Reading substitutions in a minibinder against the head-to-tail stopper

The target, the head-to-tail stopper protein: MTDIYDRAKATAARMLAPRSKGGKGLELSLLRVTTGEYDPESGTTPVTTAQFDGSGFRENYNQRDIDGSRIKQGDVKILISPLLLDGTDTPQPISQDKIQFDGDTYTVQNVDPWDYAGLAVGFSVQARK

The starting binder, 68 residues long: DDEELEEAFDLIEKIKEAITRNERADEEVKKLLKNLLKLFKIFLRQGGSPDFEKYYEEFKELYEEITQ

Co-folded model of the target and the binder:
Amino acid sequence: MTDIYDRAKATAARMLAPRSKGGKGLELSLLRVTTGEYDPESGTTPVTTAQFDGSGFRENYNQRDIDGSRIKQGDVKILISPLLLDGTDTPQPISQDKIQFDGDTYTVQNVDPWDYAGLAVGFSVQARK
Amino acid sequence: DDEELEEAFDLIEKIKEAITRNERADEEVKKLLKNLLKLFKIFLRQGGSPDFEKYYEEFKELYEEITQ
């Protein structure tokens, strides 16, 4: 019998899937920049950007909740599927990751993972342009 | 359409309250189901009416599991 956490993950992934795959989400890209070690022979420091293509929803914060300190005007909540478009697990977003969503690029401010018994069921991300 | 959506939201709130008052289920499981109900409300606002019965049945099955 499938575990309740596995079933919840599958349900969340179906709802958050892009519309082309039967969900109501939009495709998004999670971008993570990695800086390597300085190479004295080349005089450069390598920079690699990893891209993870997934899907999710964007939701506005209620005006009542915008306090100008933790949650600023223009901040959005992005609900990110536990699965990437290729069906592999979405890596947990971290602060300063970038999200390309619906033609906009956001910086991750805060991450609230929906992680139950070691299984990520989704991610709620506070994002800022 | 508006009446159906309003009925669905009312039902979701009743399920949420039942989950909150359930003393047998683990608190982590209750939090999981409440987060899924929140996602379901957002899904319905995105025009999920044609898919309502499919996802409602899935939530009902999950809820019944925590009440056992």

The site combines a helical face of the target, including I4, R7, A8, T11, R14 and M15, with strands carrying F57, E59, W114 and Y116 and a loop bearing K24. The binder meets it with helices 2 and 3. All structures and binding effects here are computed, so they are plausible estimates rather than measurements.

In the first round, what does E28D/L36F/L39F/E58K do to the starting design, our initial baseline? Binder E28 touches target Y116 and A117, L36 meets A8, L39 sits among A12, M15, L16, F57 and W114, and E58 forms a salt bridge with R14. The predicted loss is large, and the binder can no longer be placed reliably. Crowding by the phenylalanines or repulsion from target R14 could be responsible.

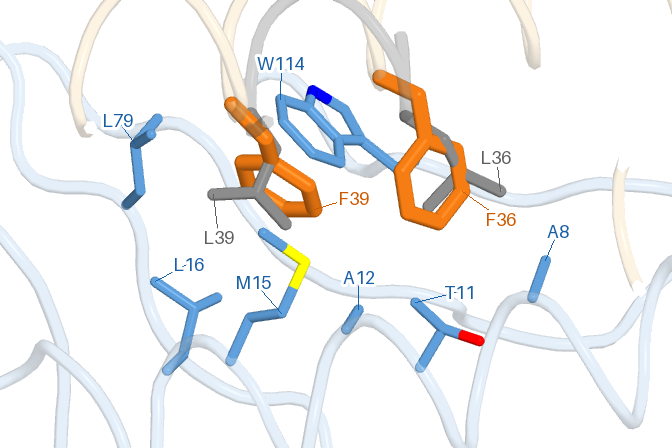
Binder L39F/L36F near target A8, A12, M15 and W114, with old side chains gray, new ones orange and target residues blue. Here and below, any dashes link polar atoms that lie close in one sampled model; a bond that most other predictions lack is treated as absent in the text.

What happens with E65Q, at a helix 3 glutamate that forms a salt bridge with target R7? The modelled interaction gets much stronger, and this becomes the baseline. Glutamine hydrogen-bonds to target R7 and the backbone of T2, and rests against I4. An amide can both donate and accept hydrogen bonds, which probably suits this partly nonpolar spot better than a charge does.

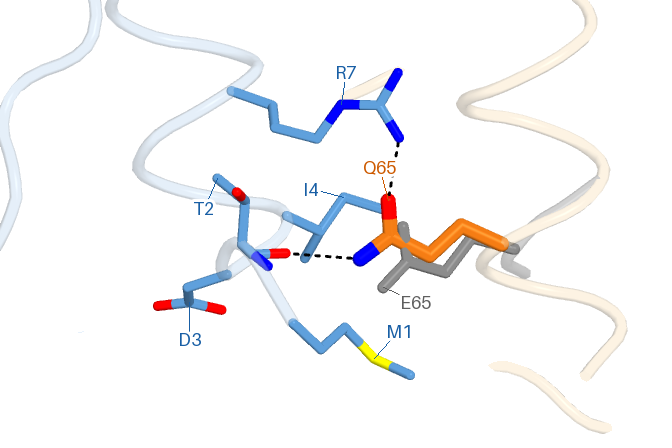
Binder E65Q beside target T2, I4 and R7.

How does F40L fare, given that this helix 2 ring lies against target M15? It is predicted to impair binding severely. Leucine only grazes the methionine, and neighbouring binder residues lose contacts with target A12, F57 and R19. The ring's reach may help seat the whole helix.

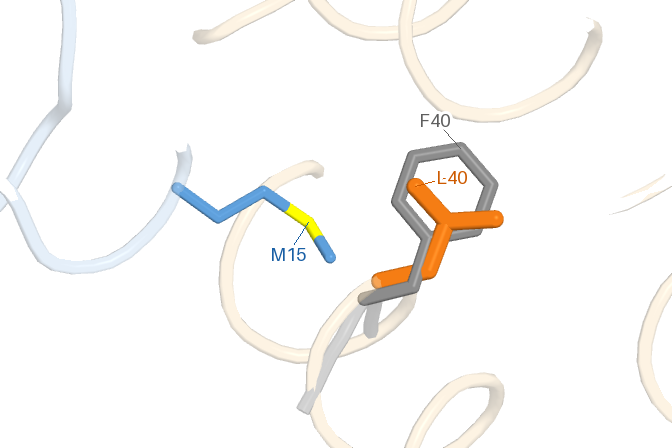
Binder F40L beside target M15.

What follows from L32I/Q46W/F59I/Q65I? Binder L32 touches target Y5, A8, Y116 and V121, Q46 meets R19 and F57, F59 lies on M15, and Q65 engages T2, I4 and R7. The modelled interface deteriorates sharply. Binder I32 trades target Y5 and A8 for D115, W46 keeps only F57, I59 has no stable partner, and I65 loses the hydrogen bonds. Any of these changes could contribute.

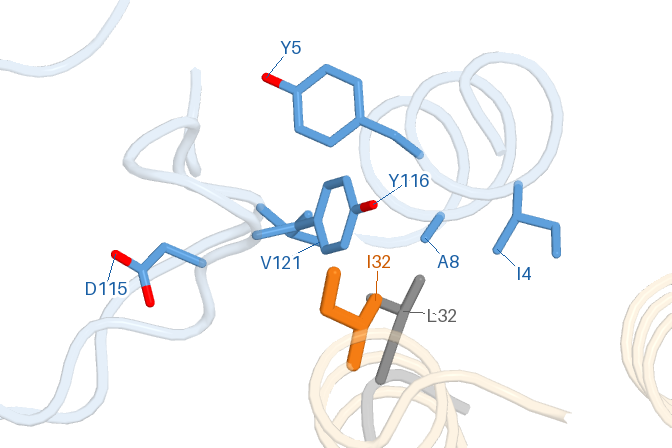
Binder L32I among target Y5, A8, D115, Y116 and V121.

What about Q46L alone? This helix 2 glutamine leans on target F57 and makes a backbone hydrogen bond to R19. The modelled interaction gets much weaker. Leucine touches target K24 and F57, but the R19 bond disappears, as do contacts elsewhere with target Y5 and T11, suggesting that the binder sits less snugly.

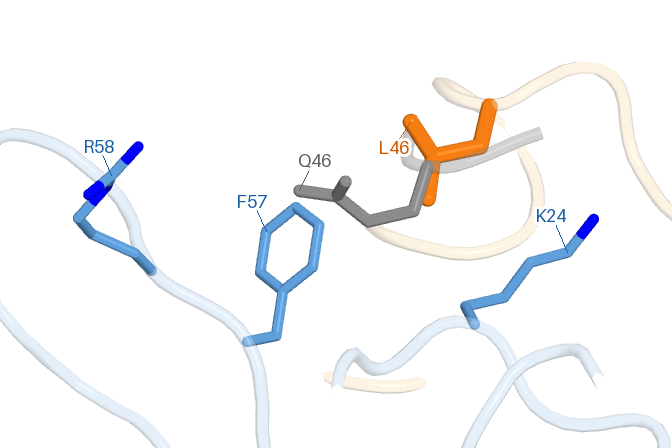
Binder Q46L near target K24, F57 and R58.

How does K31V/G47E/E58R/E61Y compare with the baseline? Binder K31 touches target Y116, the loop residue G47 makes a backbone hydrogen bond to K24, and E58 and E61 pair with R14 and R7, respectively. A large loss is predicted, with no dependable binding arrangement. Removing two acids that face arginines is a plausible cause, though losing the flexible glycine may also matter.

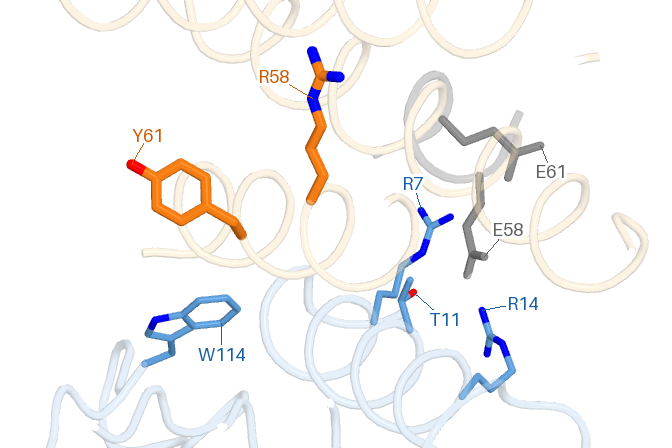
Binder E58R/E61Y, laid onto the earlier design's pose, near target R7, T11 and R14.

What does K31H/L39A/F43Y/L62M do? Binder K31 touches target Y116, L39 occupies the patch around M15 and W114, F43 meets M15, K24 and F57, and L62 touches R7. The modelled interface improves, and all four substitutions join E65Q in the baseline. Binder H31 hydrogen-bonds to target D112, Y43 adds G23, and M62 spreads across I4, R7, A8 and T11, while A39 only skims its patch. Binder N35 also gains a hydrogen bond to target S124. The additions may outweigh the lost leucine contacts, but no single substitution can be credited.

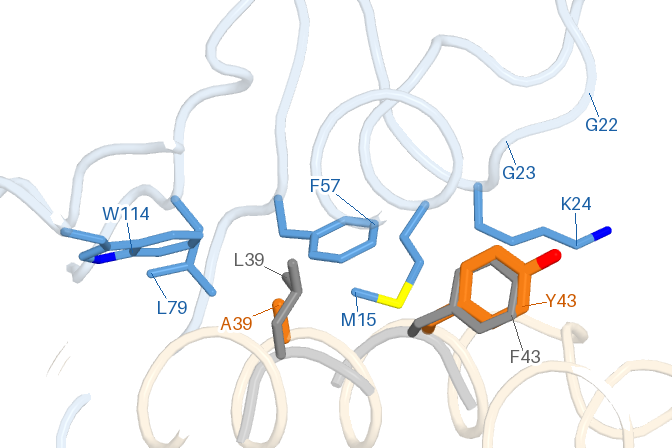
Binder F43Y/L39A near target M15, G23, K24, F57 and W114.

What is the effect of L32V, where the helix 2 leucine now touches target W114 and V121? Predicted binding is about the same, so the baseline stays. Valine keeps both partners and adds target D115, suggesting that a smaller nonpolar side chain suffices here.

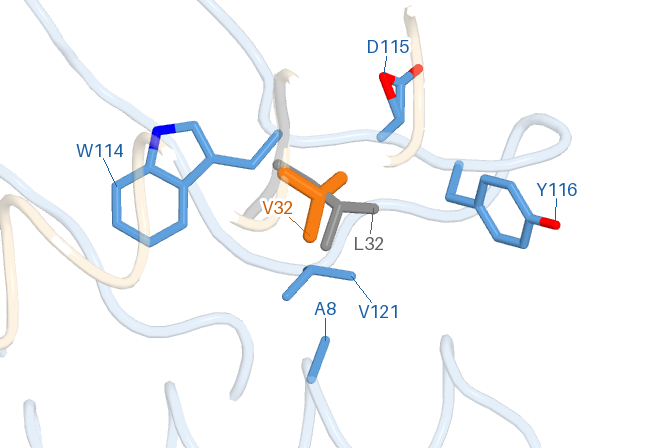
Binder L32V beside target W114, D115 and V121.

How does a round with F40S/I42V/Y43E/Q46M turn out? Along helix 2, F40 touches target M15, I42 meets F57, E59 and L79, Y43 spans M15, G23, K24 and F57, and Q46 engages R19 and K24. The modelled interaction gets far weaker. Binder S40 hardly reaches target M15, E43 loses G23, and V42 and M46 touch only F57. Replacing two rings with polar groups probably leaves the methionine poorly covered.

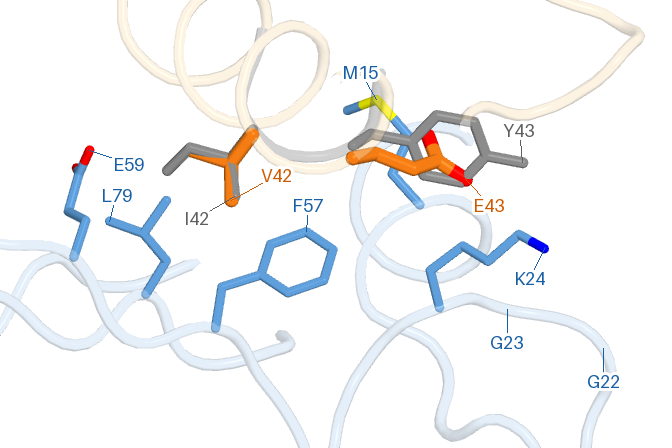
Binder Y43E/I42V near target M15, K24, F57, E59 and L79.

What comes of K38E/A39F/F59Y/M62K? Binder K38 lies near target K77, A39 skims the M15 patch, F59 touches T11 and M15, and M62 covers I4, R7, A8 and T11. The set is predicted to impair binding greatly. Binder F39 makes broad contact with the patch, but the binder shifts, and E38, Y59 and K62 have no lasting partners. Extra bulk at 39 may displace helix 3, and the more polar groups at 59 and 62 may fit poorly.

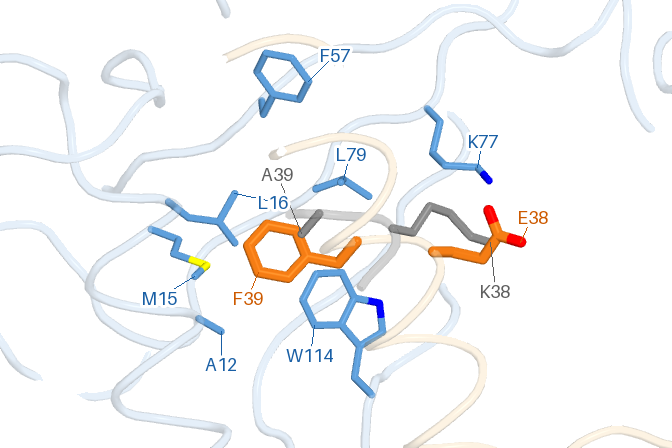
Binder A39F/K38E near target M15, K77, L79 and W114.

What does Q46L do on the present baseline, where the glutamine touches target K24 and makes its backbone bond to R19? The modelled interaction is essentially unchanged, and the substitution is not kept. Leucine retains both contacts and adds target F57. The surviving R19 bond may explain the contrast with the earlier round: a substitution's effect depends on its surroundings.

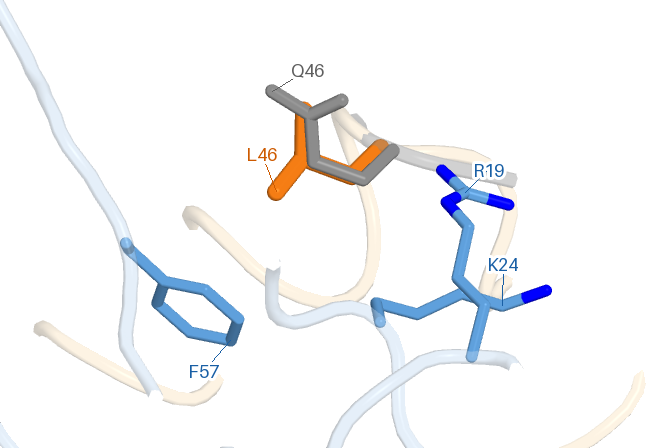
Binder Q46L near target R19, K24 and F57.

Where does E28D/I42M/Y43R/R45Y lead? Binder E28 engages target Y116 and the A117 backbone, I42 and Y43 both touch F57, and R45 forms a salt bridge with E59. It brings a large predicted loss. Binder M42 keeps the isoleucine's partners, but D28 merely brushes target D115, R43 loses G23 and F57, and Y45 gives up the salt bridge. Weakened contacts at both ends of helix 2 probably add up.

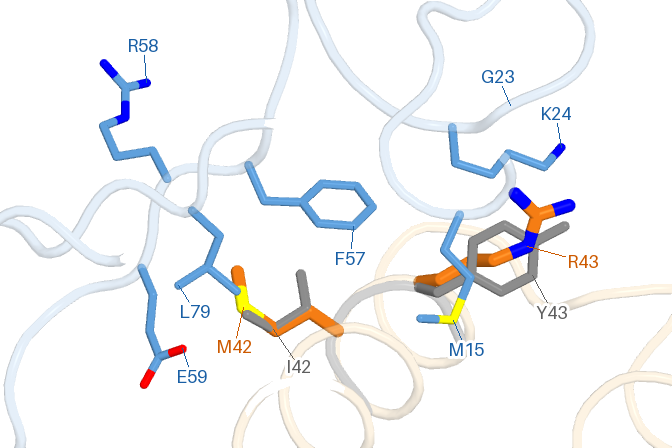
Binder Y43R/I42M near target M15, K24, F57 and E59.

How does Q46R fare in place of the glutamine that contacts target R19 and K24? The modelled interface deteriorates greatly. Arginine keeps both contacts and adds target F57 and a hydrogen bond to the R58 backbone, while binder M62 loses target T11. These contacts do not readily explain so large an effect, though a positive charge among basic target residues may be costly.

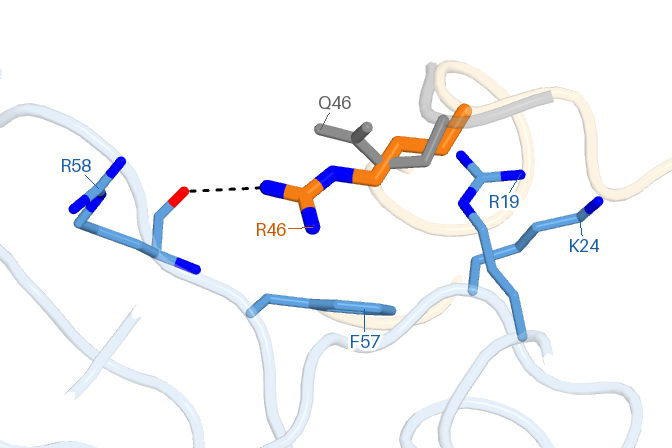
Binder Q46R among target R19, K24, F57 and R58.

What about I42V alone, at the helix 2 isoleucine touching target F57, E59 and L79? Predicted binding holds roughly level, and the baseline stands. Valine retains only target F57, so the other contacts appear to contribute little.

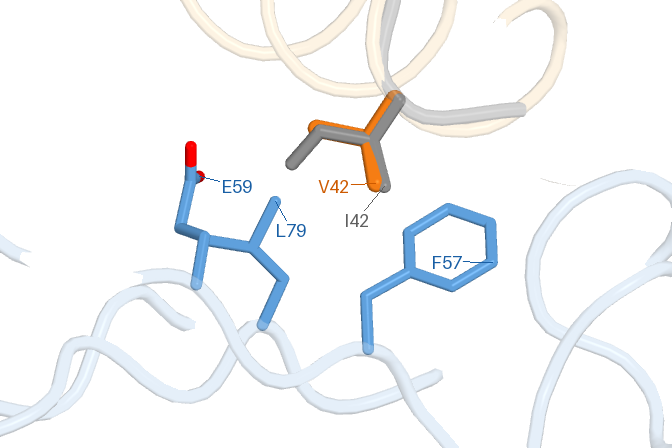
Binder I42V beside target F57, E59 and L79.

What does K38E do by itself, given that this helix 2 lysine sits near the like charge of target K77? There is no clear predicted gain or loss, and lysine stays. Glutamate finds no consistent partner, suggesting that charge at this position matters little.

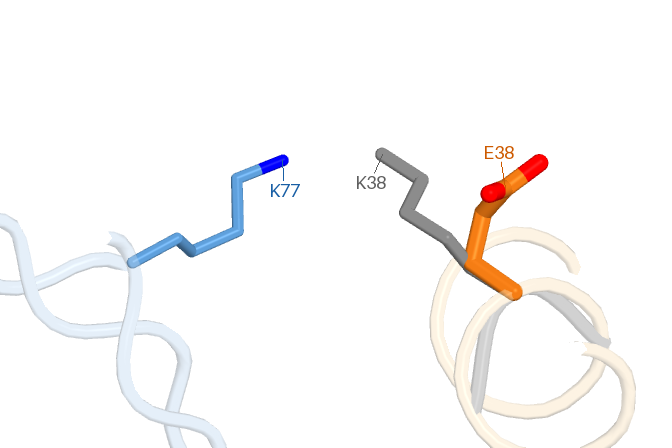
Binder K38E near target K77.

How does the design respond to F59L, at a helix 3 ring resting on target T11 and M15? The modelled interaction gets weaker. Leucine makes no sustained contact, and binder contacts with target W114, Y116 and S124 are lost elsewhere. It is probably too short to bridge to the target helix.

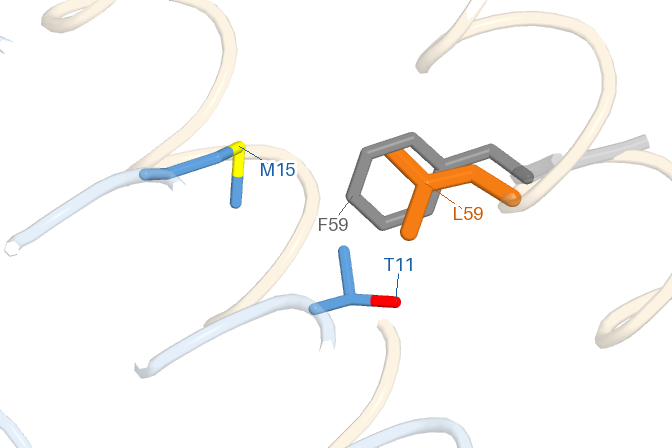
Binder F59L beside target T11 and M15.

What results from V29A/Y43K/Q46L/M62L? Binder V29 touches target Y116, Y43 spans M15, G23, K24 and F57, Q46 engages R19 and K24, and M62 covers I4, R7, A8 and T11. The modelled interface deteriorates sharply. Binder A29 keeps its partner, but K43 loses target G23, L46 loses the R19 bond, and L62 touches only R7. Reduced coverage of the target helix and a new lysine beside target K24 are plausible causes.

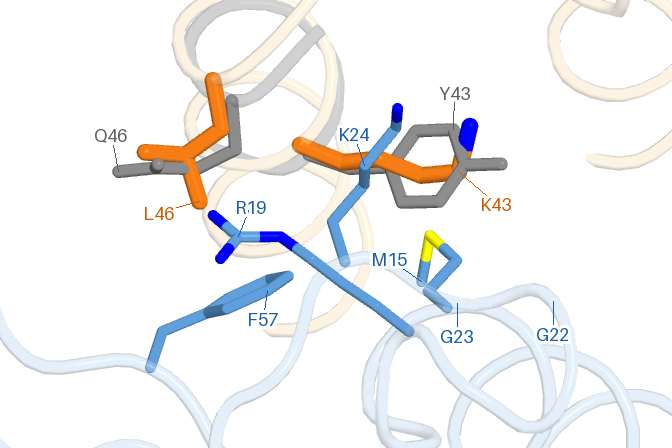
Binder Y43K/Q46L near target M15, R19, K24 and F57.

The best design overall carries K31H/L39A/F43Y/L62M/E65Q, with a confidently modelled interface and a large predicted gain over the start: DDEELEEAFDLIEKIKEAITRNERADEEVKHLLKNLLKAFKIYLRQGGSPDFEKYYEEFKEMYEQITQ

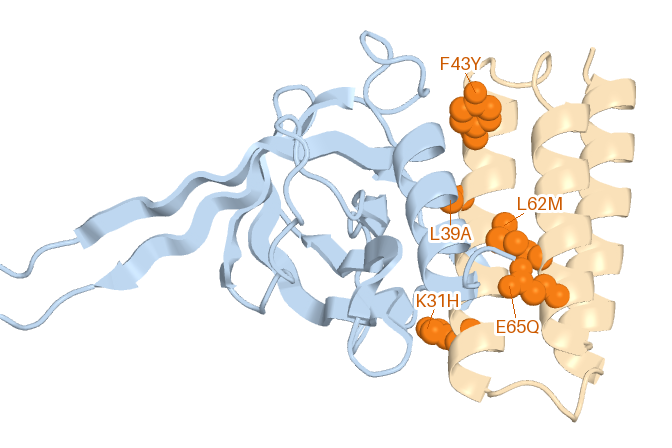
The whole final complex, with the target pale blue, the binder pale orange and side chains that differ from the start as orange spheres.

The predictions favor a binder that surrounds target M15 with aromatic rings. Binder F40 and F59 have the most direct support, since leucine at either position is predicted to impair binding, and Y43 and Y55 complete the cluster. They also favor a neutral amide at binder 65, facing target T2, I4 and R7. Binder H31, A39, Y43 and M62 are favored as a group. The acids at binder 28, 58 and 61 seem worth retaining, although that evidence comes only from combined substitutions.

Valine at binder 32 or 42 and glutamate at 38 are each tolerated in the models, while leucine at 46 depends on its surroundings. The predictions argue against shrinking the rings at 40 and 59 or placing arginine at 46 and, less directly, against phenylalanine at 39 or charged side chains at 43 and 62.